User: The target is the ATP synthase epsilon chain from unclassified Candidatus Omnitrophota.

Target sequence: MAATIALRVLTSEGLVLEEEAVSVIAPGEPGYLGMLRNHAPLVTTLQPGKLTWRRPSGERRIARIGSGLLEVQRNRVTILTDAVSEPKTEASERGLTSSAT

Starting nanobody, numbered sequentially rather than by an antibody scheme: EVQLLESGGGEVQPGGSLRLSCAASGFTFSGSVMSWYRQAPGKQREWVSTILPLGYAKYAESVKGRFTISRDNAKNTLYLQMSSLRAEDTAVYYCARAEPDGGSSGWGRGADVWGQGTLVTVKP

The two are predicted to dock like this:
Amino acid sequence: MAATIALRVLTSEGLVLEEEAVSVIAPGEPGYLGMLRNHAPLVTTLQPGKLTWRRPSGERRIARIGSGLLEVQRNRVTILTDAVSEPKTEASERGLTSSAT
Amino acid sequence: EVQLLESGGGEVQPGGSLRLSCAASGFTFSGSVMSWYRQAPGKQREWVSTILPLGYAKYAESVKGRFTISRDNAKNTLYLQMSSLRAEDTAVYYCARAEPDGGSSGWGRGADVWGQGTLVTVKP
Repeated sequence: MAATIALRVLTSEGLVLEEEAVSVIAPGEPGYLGMLRNHAPLVTTLQPGKLTWRRPSGERRIARIGSGLLEVQRNRVTILTDAVSEPKTEASERGLTSSAT
Repeated sequence: EVQLLESGGGEVQPGGSLRLSCAASGFTFSGSVMSWYRQAPGKQREWVSTILPLGYAKYAESVKGRFTISRDNAKNTLYLQMSSLRAEDTAVYYCARAEPDGGSSGWGRGADVWGQGTLVTVKP
């Protein structure tokens, strides 16, 4: 079984994005939040910003979202937001290398 | 079979209150994201509110502070408590499952199951 977490994004139109991800990074109001499989339950508010996730293939996906709420539990990340852009794919990233803090 | 059945609609005076219910069956209600929508005669369907499995919710600006969405996962029931009702709240109100239970991946999906609706009339 792939070590994944489900990502779901909803707007006033209903479910607009559903993906399986190995990691999710979301623009929480206190700061960016990273989520992996087996993340502890959490609800937080979101500020407008970049939603990033990585598919099991290694593909990095990006969308912009508005304000909203995020719930993570039971290996599912659910986002309710005012707006979401169509997701885009970036070139593969070579691991978790940080050159800045 | 997935079913949603709304009830609790009726006539009410301006400033009044009503509580709508939606009985759900045929799916795992406790893990589902649920919504209310409404449609006035001759108008487009309008989103009202959405509630997460853990009970946190968002509201359309037109109803914030007046409406409260809630859920009872033990009874598979979704609620909409409406207060300070206005003539412009007159509409058929629909319960909706906002996401498929165990659904497929993708972009551009919408709510996948709708109830038949319950009429709310706020007298002028």

Reply: Every structure and outcome here is a computed prediction, with no laboratory measurement behind it.

User: What do G31Y and S105I do to the nanobody?

Reply: This candidate is predicted to bind far more weakly than the start, which remains the reference. In the binder, the backbone of CDR1's Gly31 hydrogen-bonds to target Arg76, and CDR3's Ser105 grazes target Glu18 and Glu19. The larger side chains may crowd these spots, but there is no reliable modelled complex to confirm that.

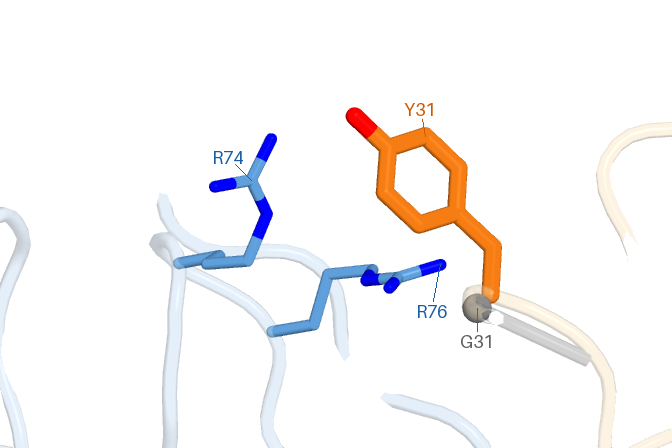
G31Y is shown near target Arg74 and Arg76, with the old residue gray, the new one orange and target residues blue. Dashes in these pictures mark polar contacts in a single prediction; only those that persist from model to model count as bonds in the text.

User: What about W107Y with R109F?

Reply: The modelled interaction gets much weaker. In CDR3, Trp107 lies against target Val16, Leu17 and the stretch from Val84 to Pro87, while Arg109 rests on target Leu15 and pairs with its backbone. Tyrosine may cover the tryptophan's broad patch poorly, though the candidate's placement is uncertain and either substitution could be responsible.

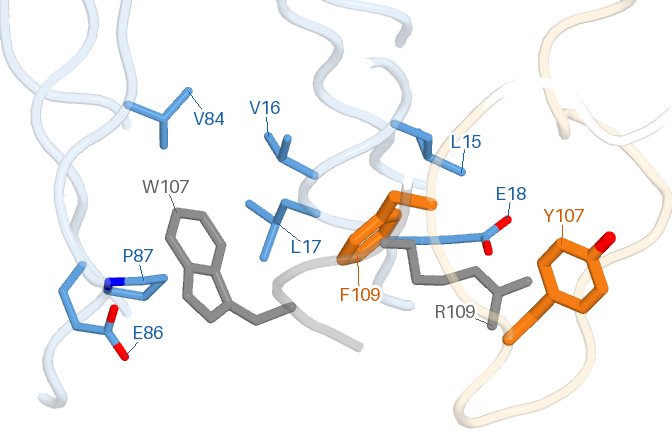
W107Y and R109F appear with target residues including Leu15, Val16 and Pro87.

User: And A111R?

Reply: It outperforms the start in silico and becomes the reference. Ala111 in CDR3 only skims target Glu13, Gly14 and Leu15, and Arg111 makes no lasting contact. Binder Arg109, however, trades its backbone bond with target Leu15 for a salt bridge and hydrogen bond to target Glu13, so the benefit may be indirect.

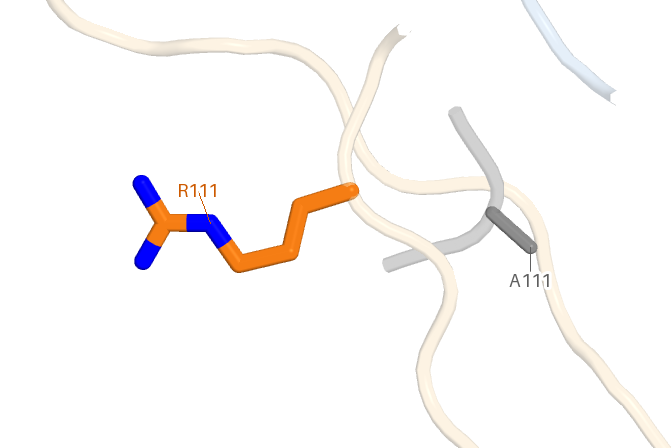
A111R is shown with no target residue close enough to draw.

User: How do A57S and R109K fare on that background?

Reply: The candidate is expected to be a weaker binder, so both are dropped. Position 57 in CDR2 hardly reaches target Leu69 either way. Binder Lys109 still touches target Glu13 but lacks arginine's salt bridge and hydrogen bond, suggesting that charge alone is not enough. Binder Leu52 and Lys58 also slip off target Leu69.

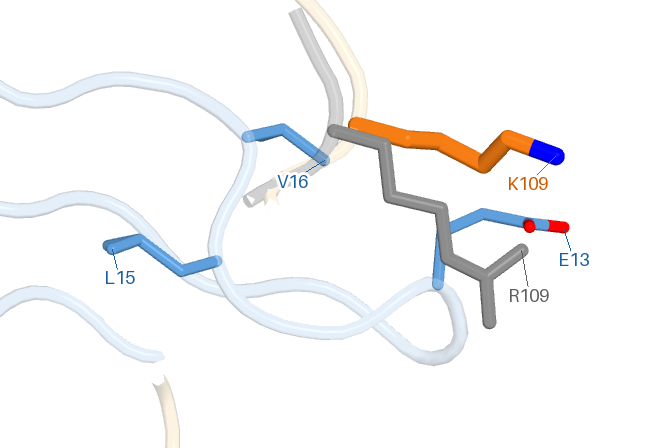
R109K is drawn beside target Glu13, Leu15 and Val16.

User: What happens with W107K and R109H?

Reply: They underperform the reference in silico. Neither new residue holds on to the target, and binder Gly106, Gly108 and Gly110 lose their backbone hydrogen bonds to target Glu18, Val16 and Leu15. One or both of the old side chains probably keep CDR3 aligned along that strand.

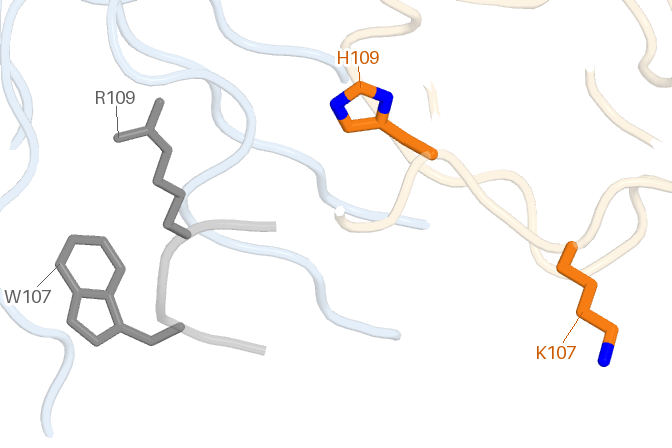
W107K and R109H are shown without any target residue in drawing range.

User: And P100N alone?

Reply: Predicted binding is essentially unchanged, and the reference stays. Pro100 in CDR3 brushes target Leu15 and Glu18, and asparagine brushes only Glu18, which fits a peripheral position.

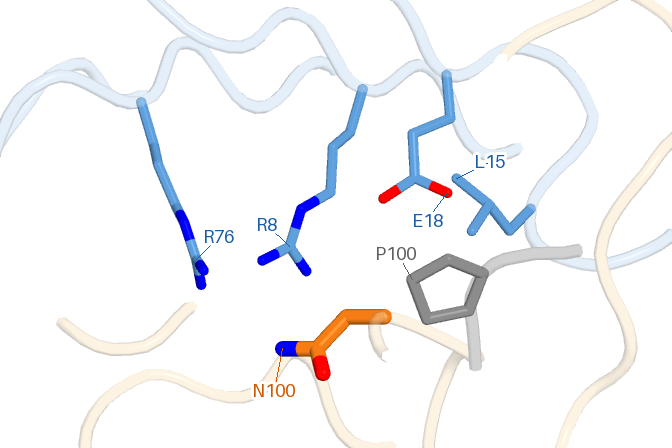
P100N appears with target Arg8, Leu15, Glu18 and Arg76.

User: What about K58V with G106W?

Reply: This pair is predicted to bind much more weakly. Lys58 in CDR2 lies across target Leu69 and Leu80 and forms a salt bridge with Asp82, which valine cannot make. Binder Gly106 pairs with the backbone of target Glu18. Losing the charge is a plausible cause, but the candidate has no dependable structure and the two effects cannot be separated.

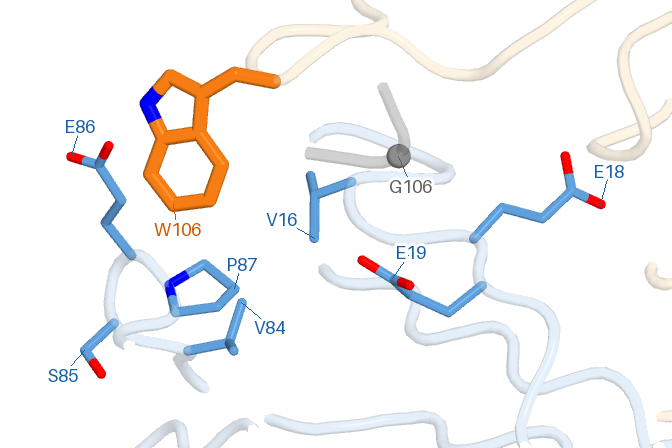
G106W is shown with target residues including Val16, Glu18 and Glu86.

User: Suppose K58H comes with A98I and G106S?

Reply: The candidate underperforms by a wide margin in silico, and how it would sit is unclear. Histidine is shorter than lysine and mostly neutral, so it probably gives up the bridge to target Asp82. Isoleucine also adds bulk where CDR3's Ala98 just reaches target Leu10 and Leu15, while serine makes binder position 106 less flexible.

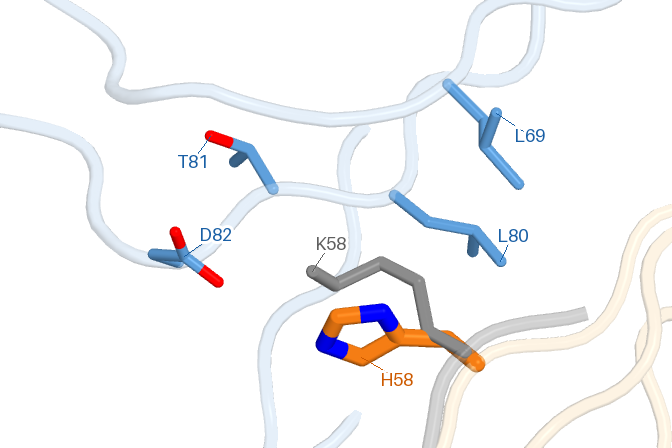
K58H is drawn among target Leu69, Leu80, Thr81 and Asp82.

User: How about Y56V and R109S?

Reply: The modelled interaction gets weaker. Val56 in CDR2 keeps tyrosine's contact with target Val43 and adds Leu69, although binder Leu52 loses that same leucine. Binder Ser109 merely grazes target Leu15, and arginine's bonds to target Glu13 are gone, which may explain the decline.

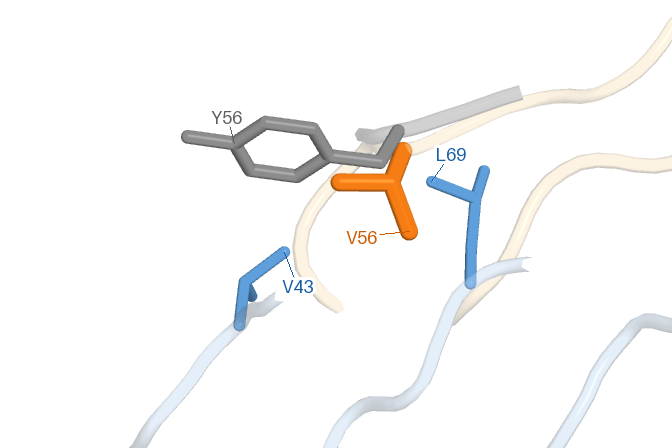
Y56V appears beside target Val43 and Leu69.

User: What do T50Y, G106D and G108W do together?

Reply: The result is expected to be a far weaker binder. Thr50 in CDR2 sits against target Leu80, and the two CDR3 glycines pair with the backbone of target Glu18 and Val16. Large rings may not fit, and aspartate could be repelled by Glu18, but no trustworthy complex is available to test either idea.

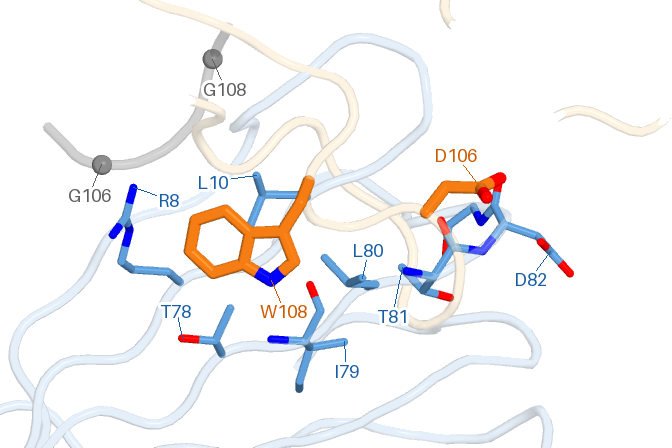
G108W and G106D are shown with target residues including Arg8, Leu10 and Leu80.

User: And L52H, P53K and G106N?

Reply: Predicted binding is much weaker. In CDR2, Leu52 nestles among target Leu69, Glu71, Thr78 and Leu80, and Pro53 meets target Glu71. Polar replacements may spoil that fit and loosen the loop. With the binding arrangement unresolved, a contribution from binder Asn106 remains possible.

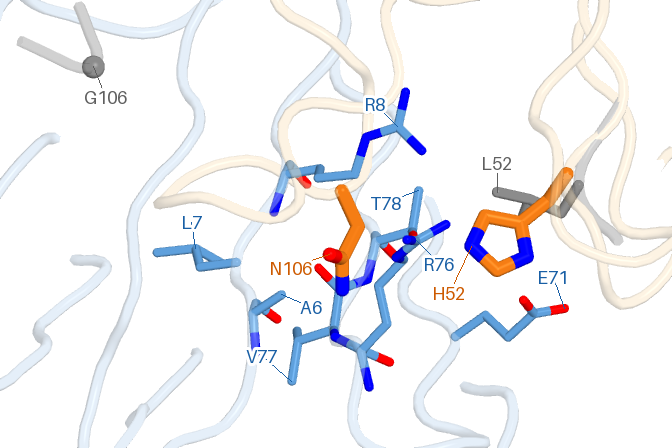
G106N and L52H appear with target residues including Arg8, Glu71 and Thr78.

User: What does W107L do by itself?

Reply: It is predicted to bind more weakly. Binder Leu107 only skims target Leu15, abandoning the patch that tryptophan covers, and binder Gly106, Gly108 and Gly110 lose their backbone bonds to the target. Since this substitution stands alone, it suggests that the large ring anchors the loop in a way a smaller hydrophobic group cannot.

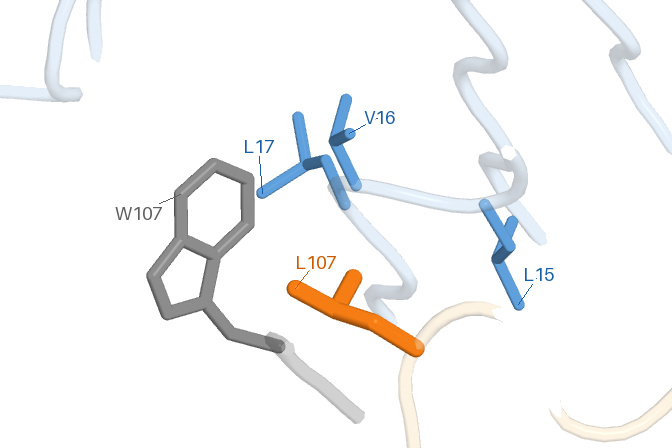
W107L is drawn near target Leu15, Val16 and Leu17.

User: What about G31D, D101S and G106Y?

Reply: The modelled interaction gets stronger, and all three join A111R in the new reference. Binder Asp31 forms a salt bridge with target Arg74, and its backbone bonds to target Arg8 in place of Arg76. In CDR3, Ser101 hydrogen-bonds to target Glu18, whereas aspartate had no stable contact and may have been repelled. Binder Tyr106 keeps the backbone bond to Glu18 and adds packing against target Val16, so glycine is not required there. Binder Ser105 gains a bond to target Glu19, while binder Gly110 loses its bond to target Leu15. No single substitution can take the credit.

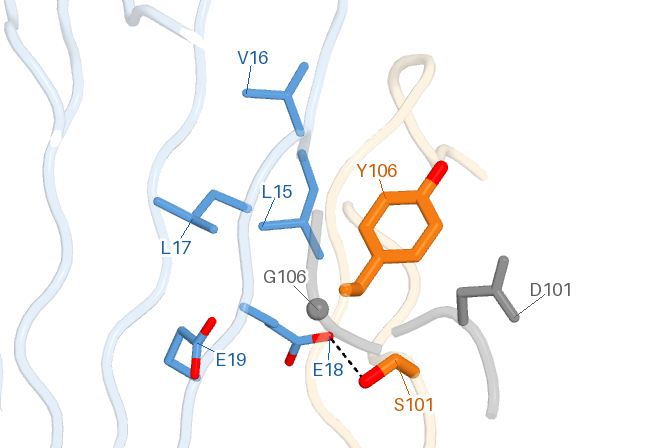
G106Y and D101S are shown along target Leu15 through Glu19.

User: How do D31Q and V33Y compare with that?

Reply: This candidate is predicted to bind more tightly and takes over as the reference. In CDR1, Val33 touches only target Leu10, whereas Tyr33 spreads over target Arg8, Leu10, Arg76 and Thr78, hydrogen-bonding to the latter two. Binder Gln31 gives up the salt bridge but leans on target Arg74 and bonds to Gln73 and, through its backbone, Arg76. A ring with a hydroxyl seems suited to this mixed surface, though either substitution may contribute.

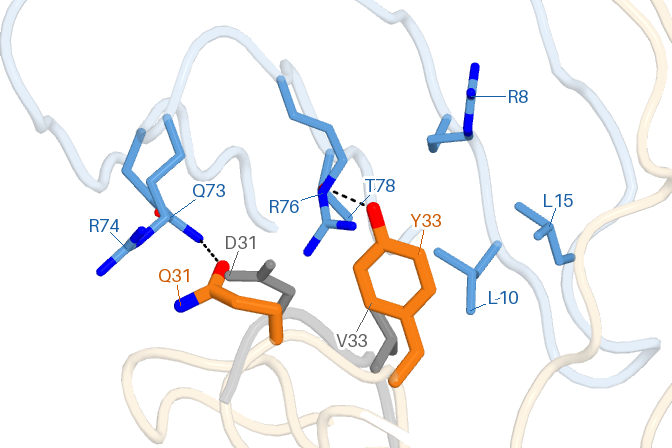
V33Y and D31Q appear with target residues including Leu10, Gln73, Arg76 and Thr78.

User: What happens with R111G and D112E?

Reply: They underperform heavily in silico, yielding no credible complex. In the reference's CDR3, Arg111 has no persistent target contact and Asp112 scarcely meets target Gly14. The contacts do not explain the result, though a change in loop shape might.

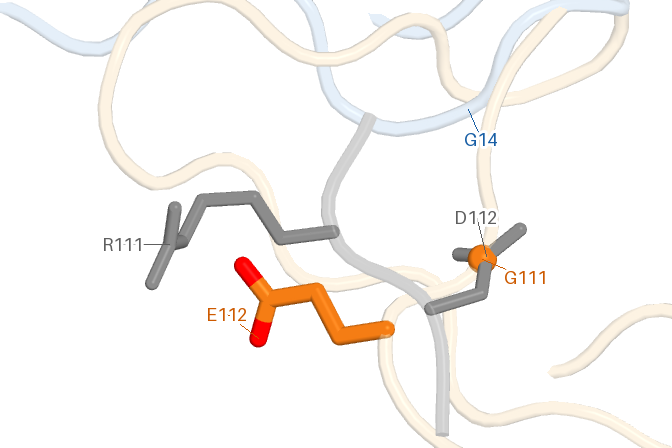
R111G and D112E are drawn near target Gly14.

User: And K58Y, P100R and R109M?

Reply: The candidate is expected to be a much weaker binder, so the reference holds. Binder Lys58 lies along target Leu69, Leu80 and Thr81 and bridges to Asp82, while binder Pro100 and Arg109 make only glancing contacts in this reference. Losing the lysine is the likeliest cause, but that is an inference without a reliable structure.

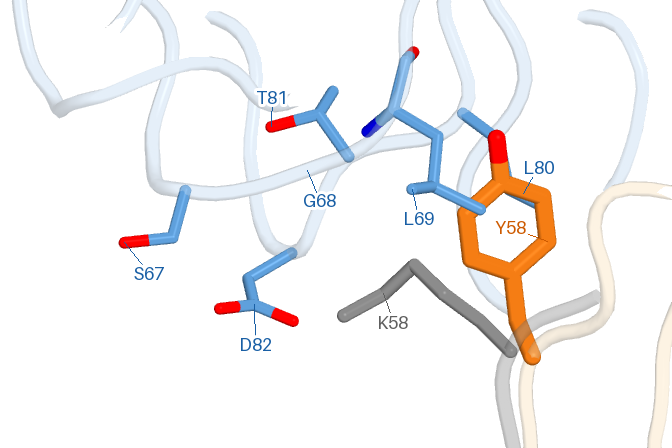
K58Y is shown with target residues including Leu69, Leu80 and Asp82.

User: Which candidate ranks highest overall?

Reply: The one carrying G31Q, V33Y, D101S, G106Y and A111R, which is predicted to bind far more tightly than the start.

Its sequence: EVQLLESGGGEVQPGGSLRLSCAASGFTFSQSYMSWYRQAPGKQREWVSTILPLGYAKYAESVKGRFTISRDNAKNTLYLQMSSLRAEDTAVYYCARAEPSGGSSYWGRGRDVWGQGTLVTVKP

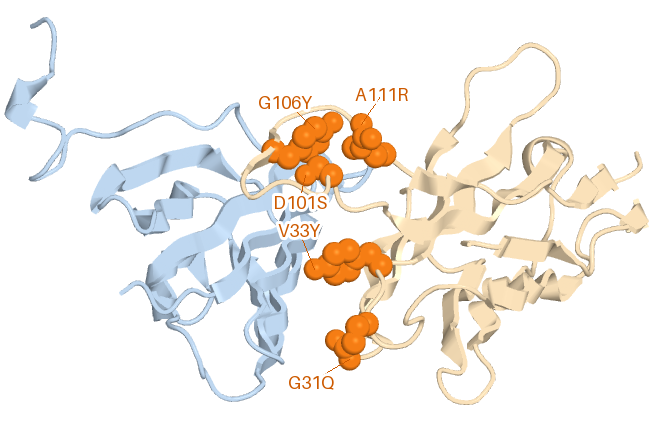
The whole complex shows the target in pale blue and the binder in pale orange, with side chains that differ from the start as orange spheres.

User: What does this target want from a binder?

Reply: The predictions favor a CDR3 that pairs its backbone with the target strand around Val16 and Glu18, with binder Trp107 covering the neighboring patch. They favor, as a group, a small polar residue at binder position 101, tyrosines at 33 and 106, and glutamine at 31 to bond with target Gln73. Arginine is preferred at 111 despite its lack of steady contact. In CDR2, the favored pattern is compact Thr50 and hydrophobic Leu52 against target Leu80, with Lys58 reaching target Asp82.

The clearest thing to avoid is a smaller side chain at binder position 107. Replacing binder Lys58 or Arg109, adding bulk at 50 and 108, or making 52 and 53 polar also goes with weaker predicted binding, although those substitutions appear only in combinations.